The binder covers a surface built mostly from loops, where acidic side chains lie among small and nonpolar ones, with a helical edge along one side. This surface belongs to the UPF0125 protein C7S18_01770 from Ahniella, and the binder is a nanobody of 113 residues. All structures here are modelled, and every change in binding is a computer's estimate from a predicted interface, with nothing measured.

Target sequence: MLSVQIVYALPDRVWQQTLVVPEGSVLADAVQASNMLEACPETGDWATRVGIHGRRVAPETKLRDQDRIEIYRPLLIDPKDARRQRASRLRHKRA

Starting nanobody: EVQLVESGGGVVQPGGSLRLSCVASRIDFSRSDFAWYRQTPGNQRDWLATIGSRGETLYADSVKGRFTVSRDNAKNTVYLQMNSLRPEDTALYYCRDYRTGYWGQGTLVTVSS

The two are predicted to dock like this:
Amino acid sequence: MLSVQIVYALPDRVWQQTLVVPEGSVLADAVQASNMLEACPETGDWATRVGIHGRRVAPETKLRDQDRIEIYRPLLIDPKDARRQRASRLRHKRA
Amino acid sequence: EVQLVESGGGVVQPGGSLRLSCVASRIDFSRSDFAWYRQTPGNQRDWLATIGSRGETLYADSVKGRFTVSRDNAKNTVYLQMNSLRPEDTALYYCRDYRTGYWGQGTLVTVSS
């Protein structure tokens, strides 16, 4: 069994979870076993925006014990344009 | 309930081509990422390709240049175009929905002379 952490920095909060997965598990398996999709329902196409220890990787990357899985936010538009498109109260920050 | 139905498998000669389809139902297809896998008897499933909801693709080194994954959101269908097939590509091919974790039942591809 491997102990891994998933971290997802959202615009107004950081979601994270530590979980245990079988040896031989890949990154996608850990995300599926986690509560991320329930806790962060706005997360669409996450499987192409993942990393381990700060490096972008494929979602089928095999996990090692103590891996820190990082989910990145979708590519945002130019920061200057983003301030004109600031959305709901869940996004109170300026882009 | 989520259903994934693969089709398009069959018997083909080496060097041939096949296109597999995976039709999804009762799912938010436009927001889902999908992957293709294959499995030979006695082995674990091998990942082949992933396609994101915005169309970004990733491939395993073993199939780069020969296989192409695509999607048609209007038909709730993911495709795997397989070219230059080899006997070692013989396997049961599965699609997987990353939103739910569900697998299809698979479609058999046999590459034999």

Numbering runs sequentially along each chain and follows no antibody scheme. The target's loops present P41, E42, G44 to T48 and A58 to E60, while its helices contribute A28, D29, Q32 and L37. The starting nanobody, which serves as the first lead, meets them with all three CDRs and the framework residues Y37 and W47.

The first step, R31H/R54Q, has a positive predicted effect, and the variant becomes the current lead. In CDR1, histidine only grazes the target's G44 and D45, as arginine did. In CDR2, R54 formed a salt bridge with the target's D45 but also lay near its R49, whereas Q54 makes no lasting contact. The binder's R99 now rests against the target's G44. Relief of repulsion from R49 may outweigh the lost salt bridge, although neither substitution is isolated.

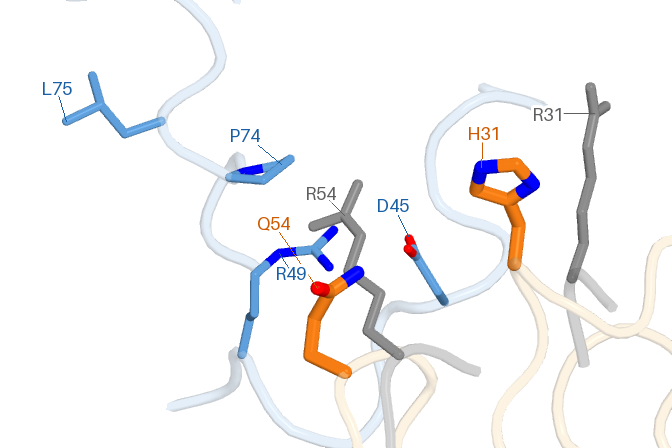
R54Q and R31H with the target's D45, R49, P74 and L75, showing old side chains in gray, new ones in orange and target residues in blue. Dashes in these pictures mark polar contacts in a single prediction; a bond that most other predictions lack is treated as absent in the text.

For S53G, in CDR2, the predicted effect is negative. Serine hydrogen bonds to the target's D45, and the glycine variant cannot be placed reliably on the target. Losing the hydroxyl and loosening the loop may both be costly in this background.

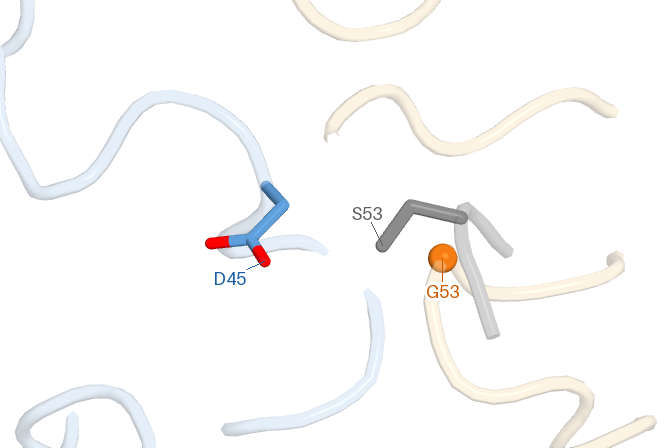
S53G beside the target's D45.

E56D leaves predicted binding essentially unchanged and is not kept. Both acids at this CDR2 position lie against the target's T48 and hydrogen bond to it, so the shorter side chain appears to do the same job.

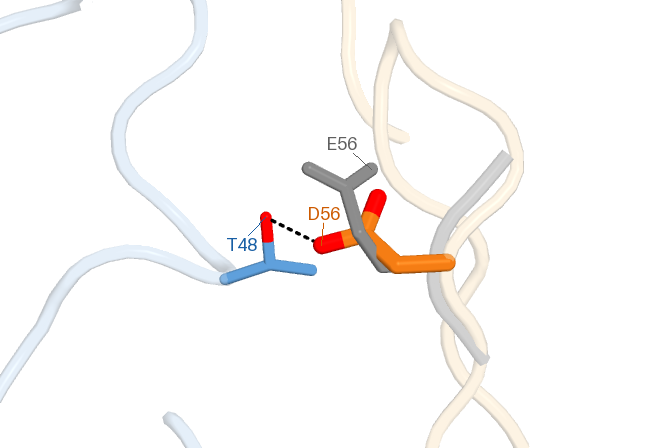
E56D and the target's T48, with the old binder laid onto the new pose.

Combining the same substitution with a reversion, H31R/E56D, gives a negative predicted effect. H31 had only a marginal contact with the target's G44 and D45, E56 held T48, and the variant's pose is uncertain. Since E56D alone is neutral, suspicion falls on H31R or on the pairing, but the contacts offer no explanation.

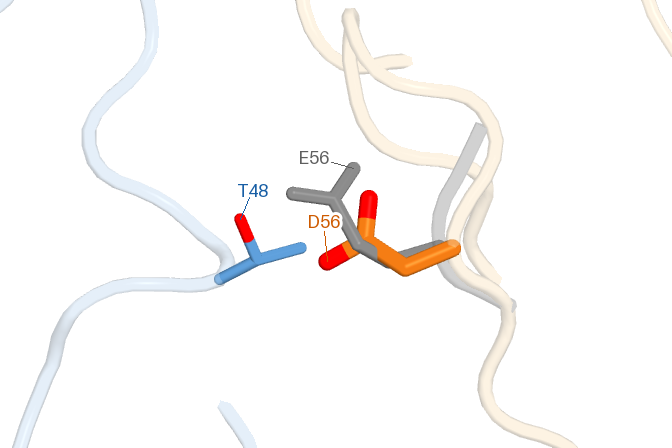
E56D near the target's T48, with the variant laid onto the earlier design's pose.

The prediction for S53R/G101M is also negative. In the current lead, S53 hydrogen bonds to the target's D45, and the backbone of G101, in CDR3, bonds to its Q32. No dependable pose emerges once both small residues are enlarged. Crowding is plausible, but it cannot be assigned to either site.

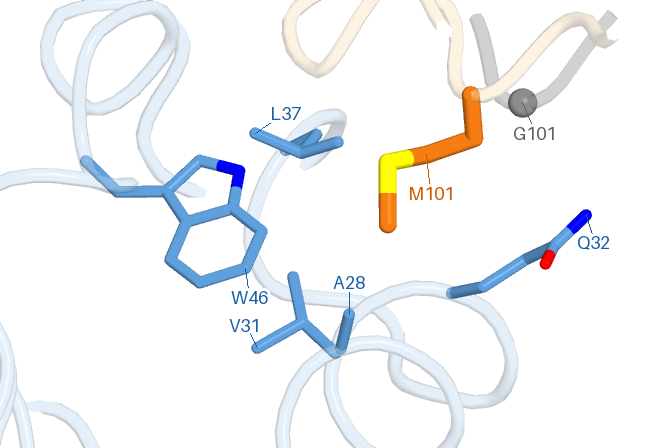
G101M among the target's A28, V31, Q32, L37 and W46.

D33E/Y98W has a strongly negative predicted effect. D33, in CDR1, lies against the target's D45 and A47 and hydrogen bonds to the backbone of W46 and A47. Y98, in CDR3, sits on the target's A28, W46 and A47, bonds to E60, and makes backbone hydrogen bonds with Q32 and W46. Both substitutions look conservative, yet the variant finds no clear placement. A longer acid could overshoot the backbone it binds, and tryptophan is bulkier than tyrosine and lacks its hydroxyl.

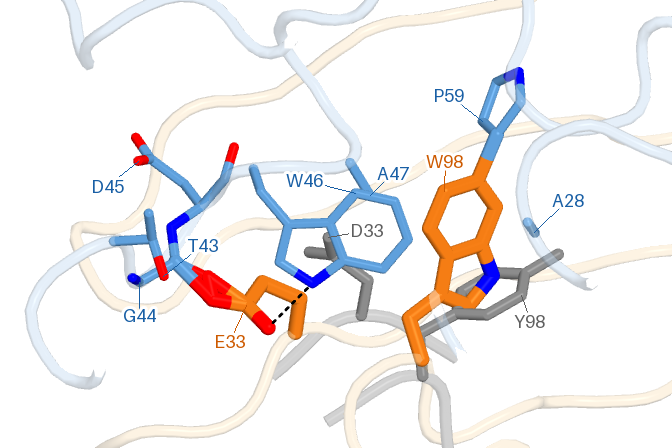
Y98W and D33E with the target's A28, T43 to A47 and P59.

With H31R/T57A/R96G, the predicted effect is again strongly negative. H31 hardly reaches the target's G44 and D45, T57 in CDR2 has no regular partner, and R96 in CDR3 only brushes the target's D29 and Q32. Such slight contacts do not explain why the pose becomes unreliable, and the three substitutions cannot be separated here.

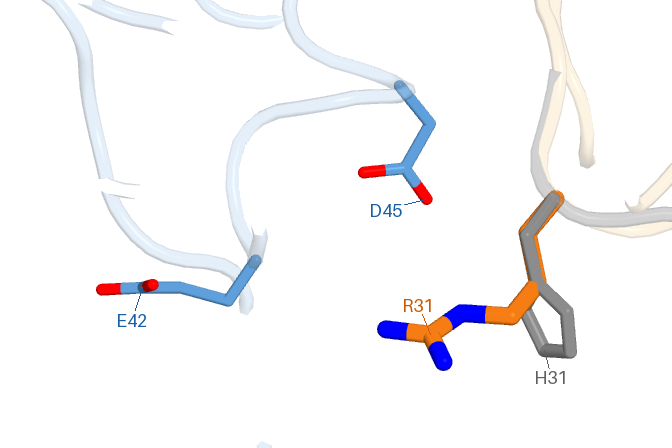
H31R near the target's E42 and D45, with the variant laid onto the earlier design's pose.

S53T/Y98Q brings a large negative change in predicted binding, and its pose is unresolved. Threonine keeps the hydroxyl that S53 offers the target's D45 but adds a branch. Glutamine can form hydrogen bonds, but has no ring to lay across the target's A28, W46 and A47. The lost aromatic surface is a likely cost, though threonine may contribute.

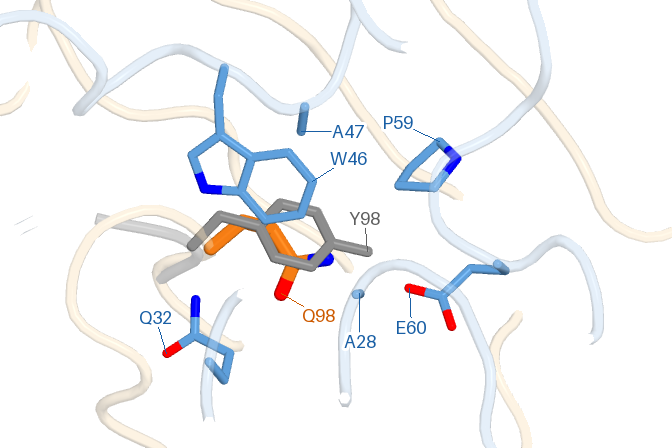
Y98Q with the target's A28, Q32, W46, A47, P59 and E60, the variant laid onto the earlier design's pose.

On its own, R99E is strongly negative in the prediction. This CDR3 arginine rests on the target's G44, and the glutamate variant has no trustworthy pose. Reversing the charge puts an acid near a loop that already carries E42 and D45, so repulsion may add to the loss of arginine's packing.

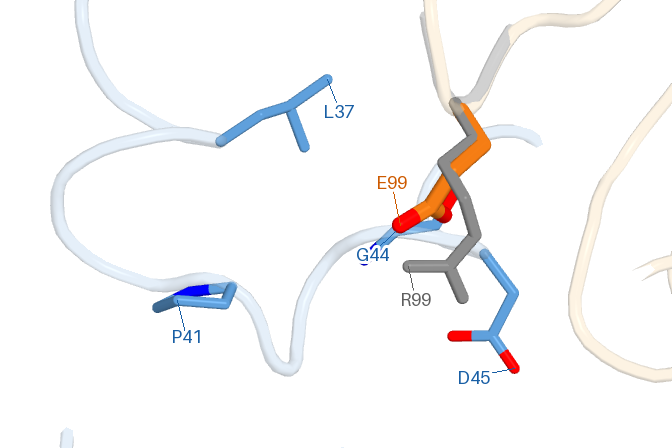
R99E near the target's L37, P41, G44 and D45, with the variant laid onto the earlier design's pose.

R96L likewise produces a large negative predicted effect. R96 formed a salt bridge with the target's D29 in the starting design, but only skims D29 and Q32 in the current lead, which seems too little to explain the variant's uncertain placement. A branched, nonpolar side chain may suit this polar edge poorly or disturb the base of CDR3.

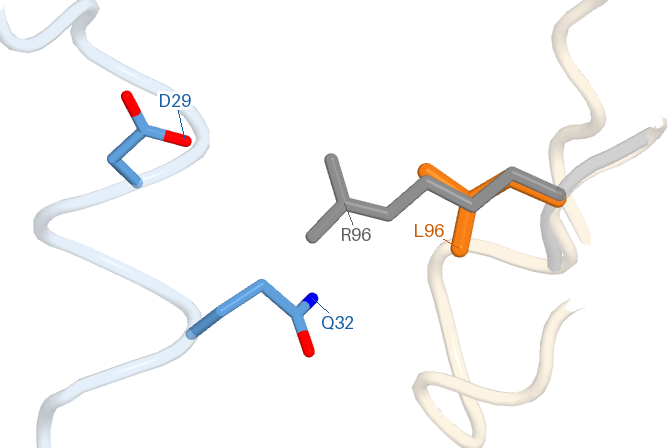
R96L near the target's D29 and Q32, with the variant laid onto the earlier design's pose.

The predicted effect of H31R/S53G/G101R is positive, and all three pass into the current lead. R31 and G53 only graze the target's D45, so the serine's hydrogen bond is gone, and R101 lightly touches the target's Q32 in place of glycine's backbone bond. Elsewhere, the binder's Y98 gains packing against E60, its R99 leaves G44, and its D33 comes close to the like-charged D45. Added positive charge may suit this acidic surface, but no single substitution can take the credit. S53G was unfavorable alone, so its effect appears to depend on the surrounding sequence.

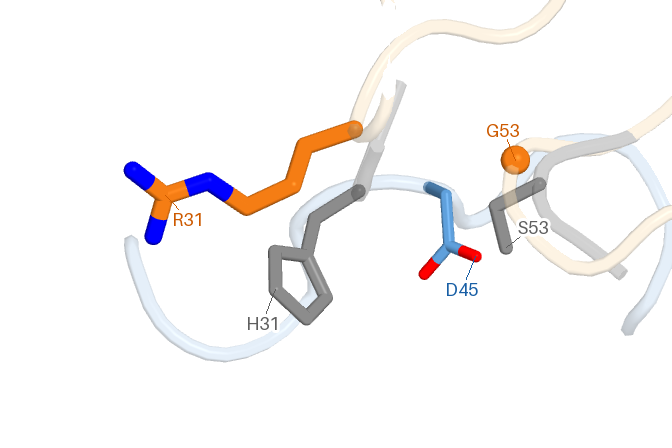
H31R and S53G beside the target's D45.

For Q54K/Y98L, the predicted effect is strongly negative. Q54 was only just in touch with the target's D45, while Y98 spanned A28, W46, A47, P59 and E60 and hydrogen bonded to E60. The variant's position on the target is unclear. Leucine offers neither the flat ring nor the hydroxyl, and lysine restores a positive charge where R54 once neared the target's R49, so either could be responsible.

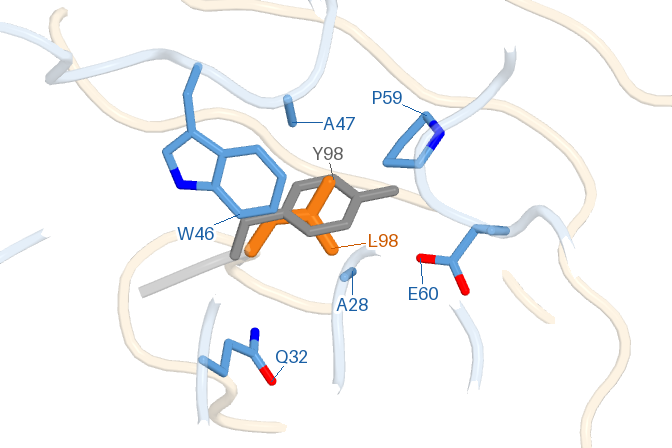
Y98L with the target's A28, Q32, W46, A47, P59 and E60, the variant laid onto the earlier design's pose.

D33T, made alone, has a large negative predicted effect and yields no convincing pose. It removes a charge close to the target's D45, which might seem helpful, but it also removes the carboxylate that bonds to the backbone of W46 and A47. Those bonds apparently matter more than the repulsion. Together with the D33E variant, this suggests that the site needs both the charge and the length of aspartate.

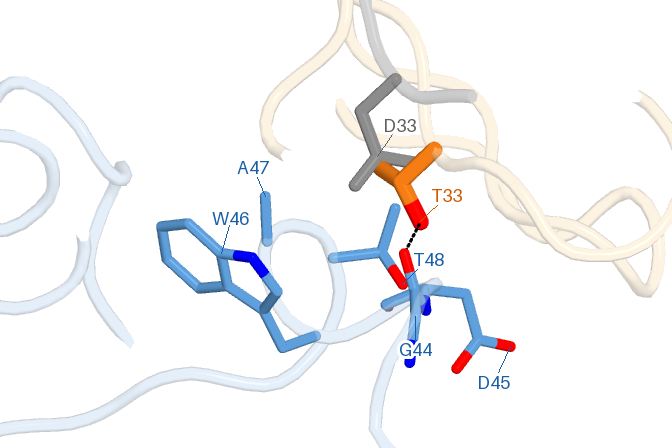
D33T against the target's G44 to T48.

When E56D is made in the current lead, the predicted effect is positive, and it is kept. The binder's E56 had packed against the target's T48 and formed a salt bridge with the target's R56. Aspartate gives up that bridge and sits near the like-charged D45, but adds a hydrogen bond to T48, while the binder's R31 gains a backbone-to-backbone bond with D45. The hydrogen bonds may explain the gain, which would fit the earlier neutral result, when glutamate already bonded to T48.

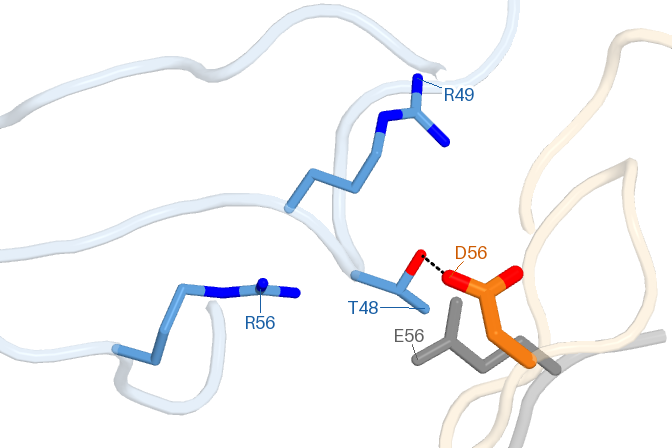
E56D with the target's T48, R49 and R56.

G53V/R99A turns the prediction strongly negative. G53 had made a backbone hydrogen bond with the target's D45, and R99 had leaned on L37 while bonding to the backbone of G44. The variant cannot be positioned with any certainty. Valine may crowd the CDR2 loop, and alanine is too short to replace arginine's contacts, but their shares are unknown.

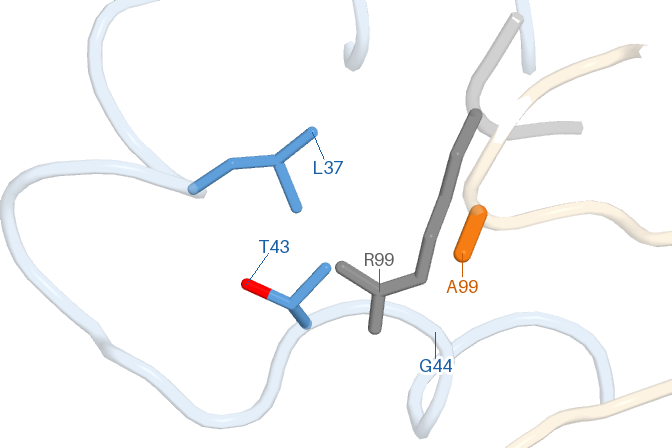
R99A near the target's L37, T43 and G44.

T57A is neutral in the prediction and is left behind. Neither threonine nor alanine engages the target consistently, and new packing between the binder's T50 and the target's P59 brings no evident benefit.

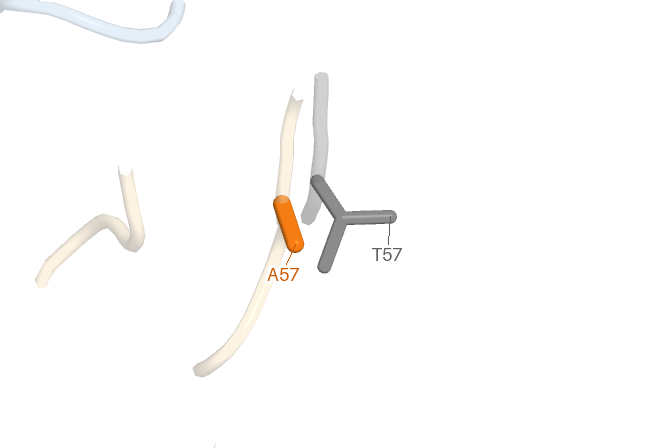
T57A, with no target residue close enough to be drawn.

R96G has a positive predicted effect and enters the current lead. By now R96 has no stable contact with the target, and glycine makes none either. The binder's R101, however, gains packing on the target's A28 and a salt bridge with E60, while backbone bonds from G53 to D45 and from Y98 to Q32 are lost. Glycine may give CDR3 room to reposition R101, as leucine presumably would not. R96G also appeared in a strongly negative combination that lacked R101, which is consistent with this reading without proving it.

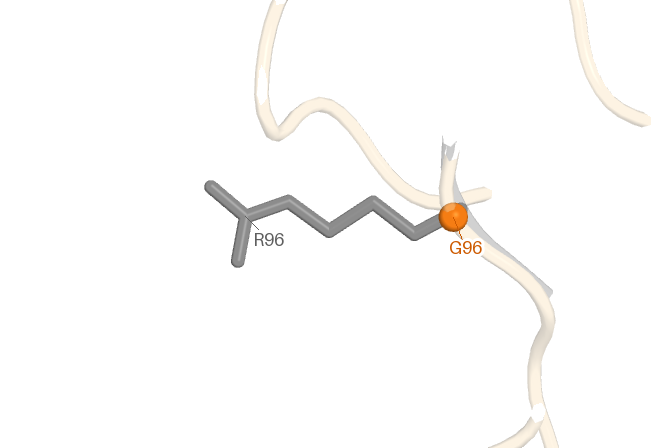
R96G, with no target residue close enough to be drawn.

This variant is the best design overall. It differs from the start by S53G/R54Q/E56D/R96G/G101R, position 31 having returned to arginine. Its predicted binding is far better than that of the starting nanobody, although confidence in the modelled interface is only moderate.

Final nanobody: EVQLVESGGGVVQPGGSLRLSCVASRIDFSRSDFAWYRQTPGNQRDWLATIGGQGDTLYADSVKGRFTVSRDNAKNTVYLQMNSLRPEDTALYYCGDYRTRYWGQGTLVTVSS

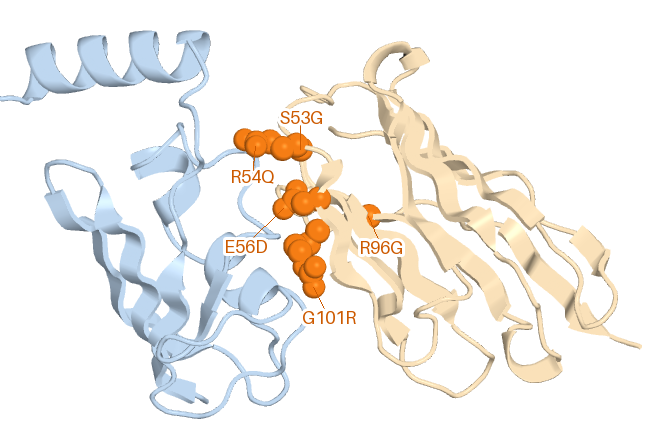
The whole final complex, with the target in pale blue, the binder in pale orange and side chains that differ from the start as orange spheres.

The predictions favor a binder that grips the target's loop backbone and surrounds its E60. Aspartate at binder position 33 bonds to the backbone of W46 and A47, and tyrosine at 98 covers A28, W46, A47 and P59 while bonding to E60. In the framework, Y37 also bonds to E60, and W47 packs against A58 and E60, though neither was varied. Aspartate at 56 holds the target's T48, with L58 packed alongside. Arginines suit the rim, where the binder's R31 bonds to the backbone of E42 and D45, R99 rests on L37, and R101 pairs with D29 and E60.

In that setting, the predictions favor glycine at 53 and 96 and neutral glutamine at 54. They weigh against threonine at 33, an acid at 99 and leucine at 96. Less directly, because these were tried only in combination, they also discourage replacing Y98, lengthening D33, shortening R99, enlarging position 53 or putting a positive charge at 54. Substitutions at 31, 53, 56 and 96 fare differently in different backgrounds, so each is best judged together with the rest of the sequence.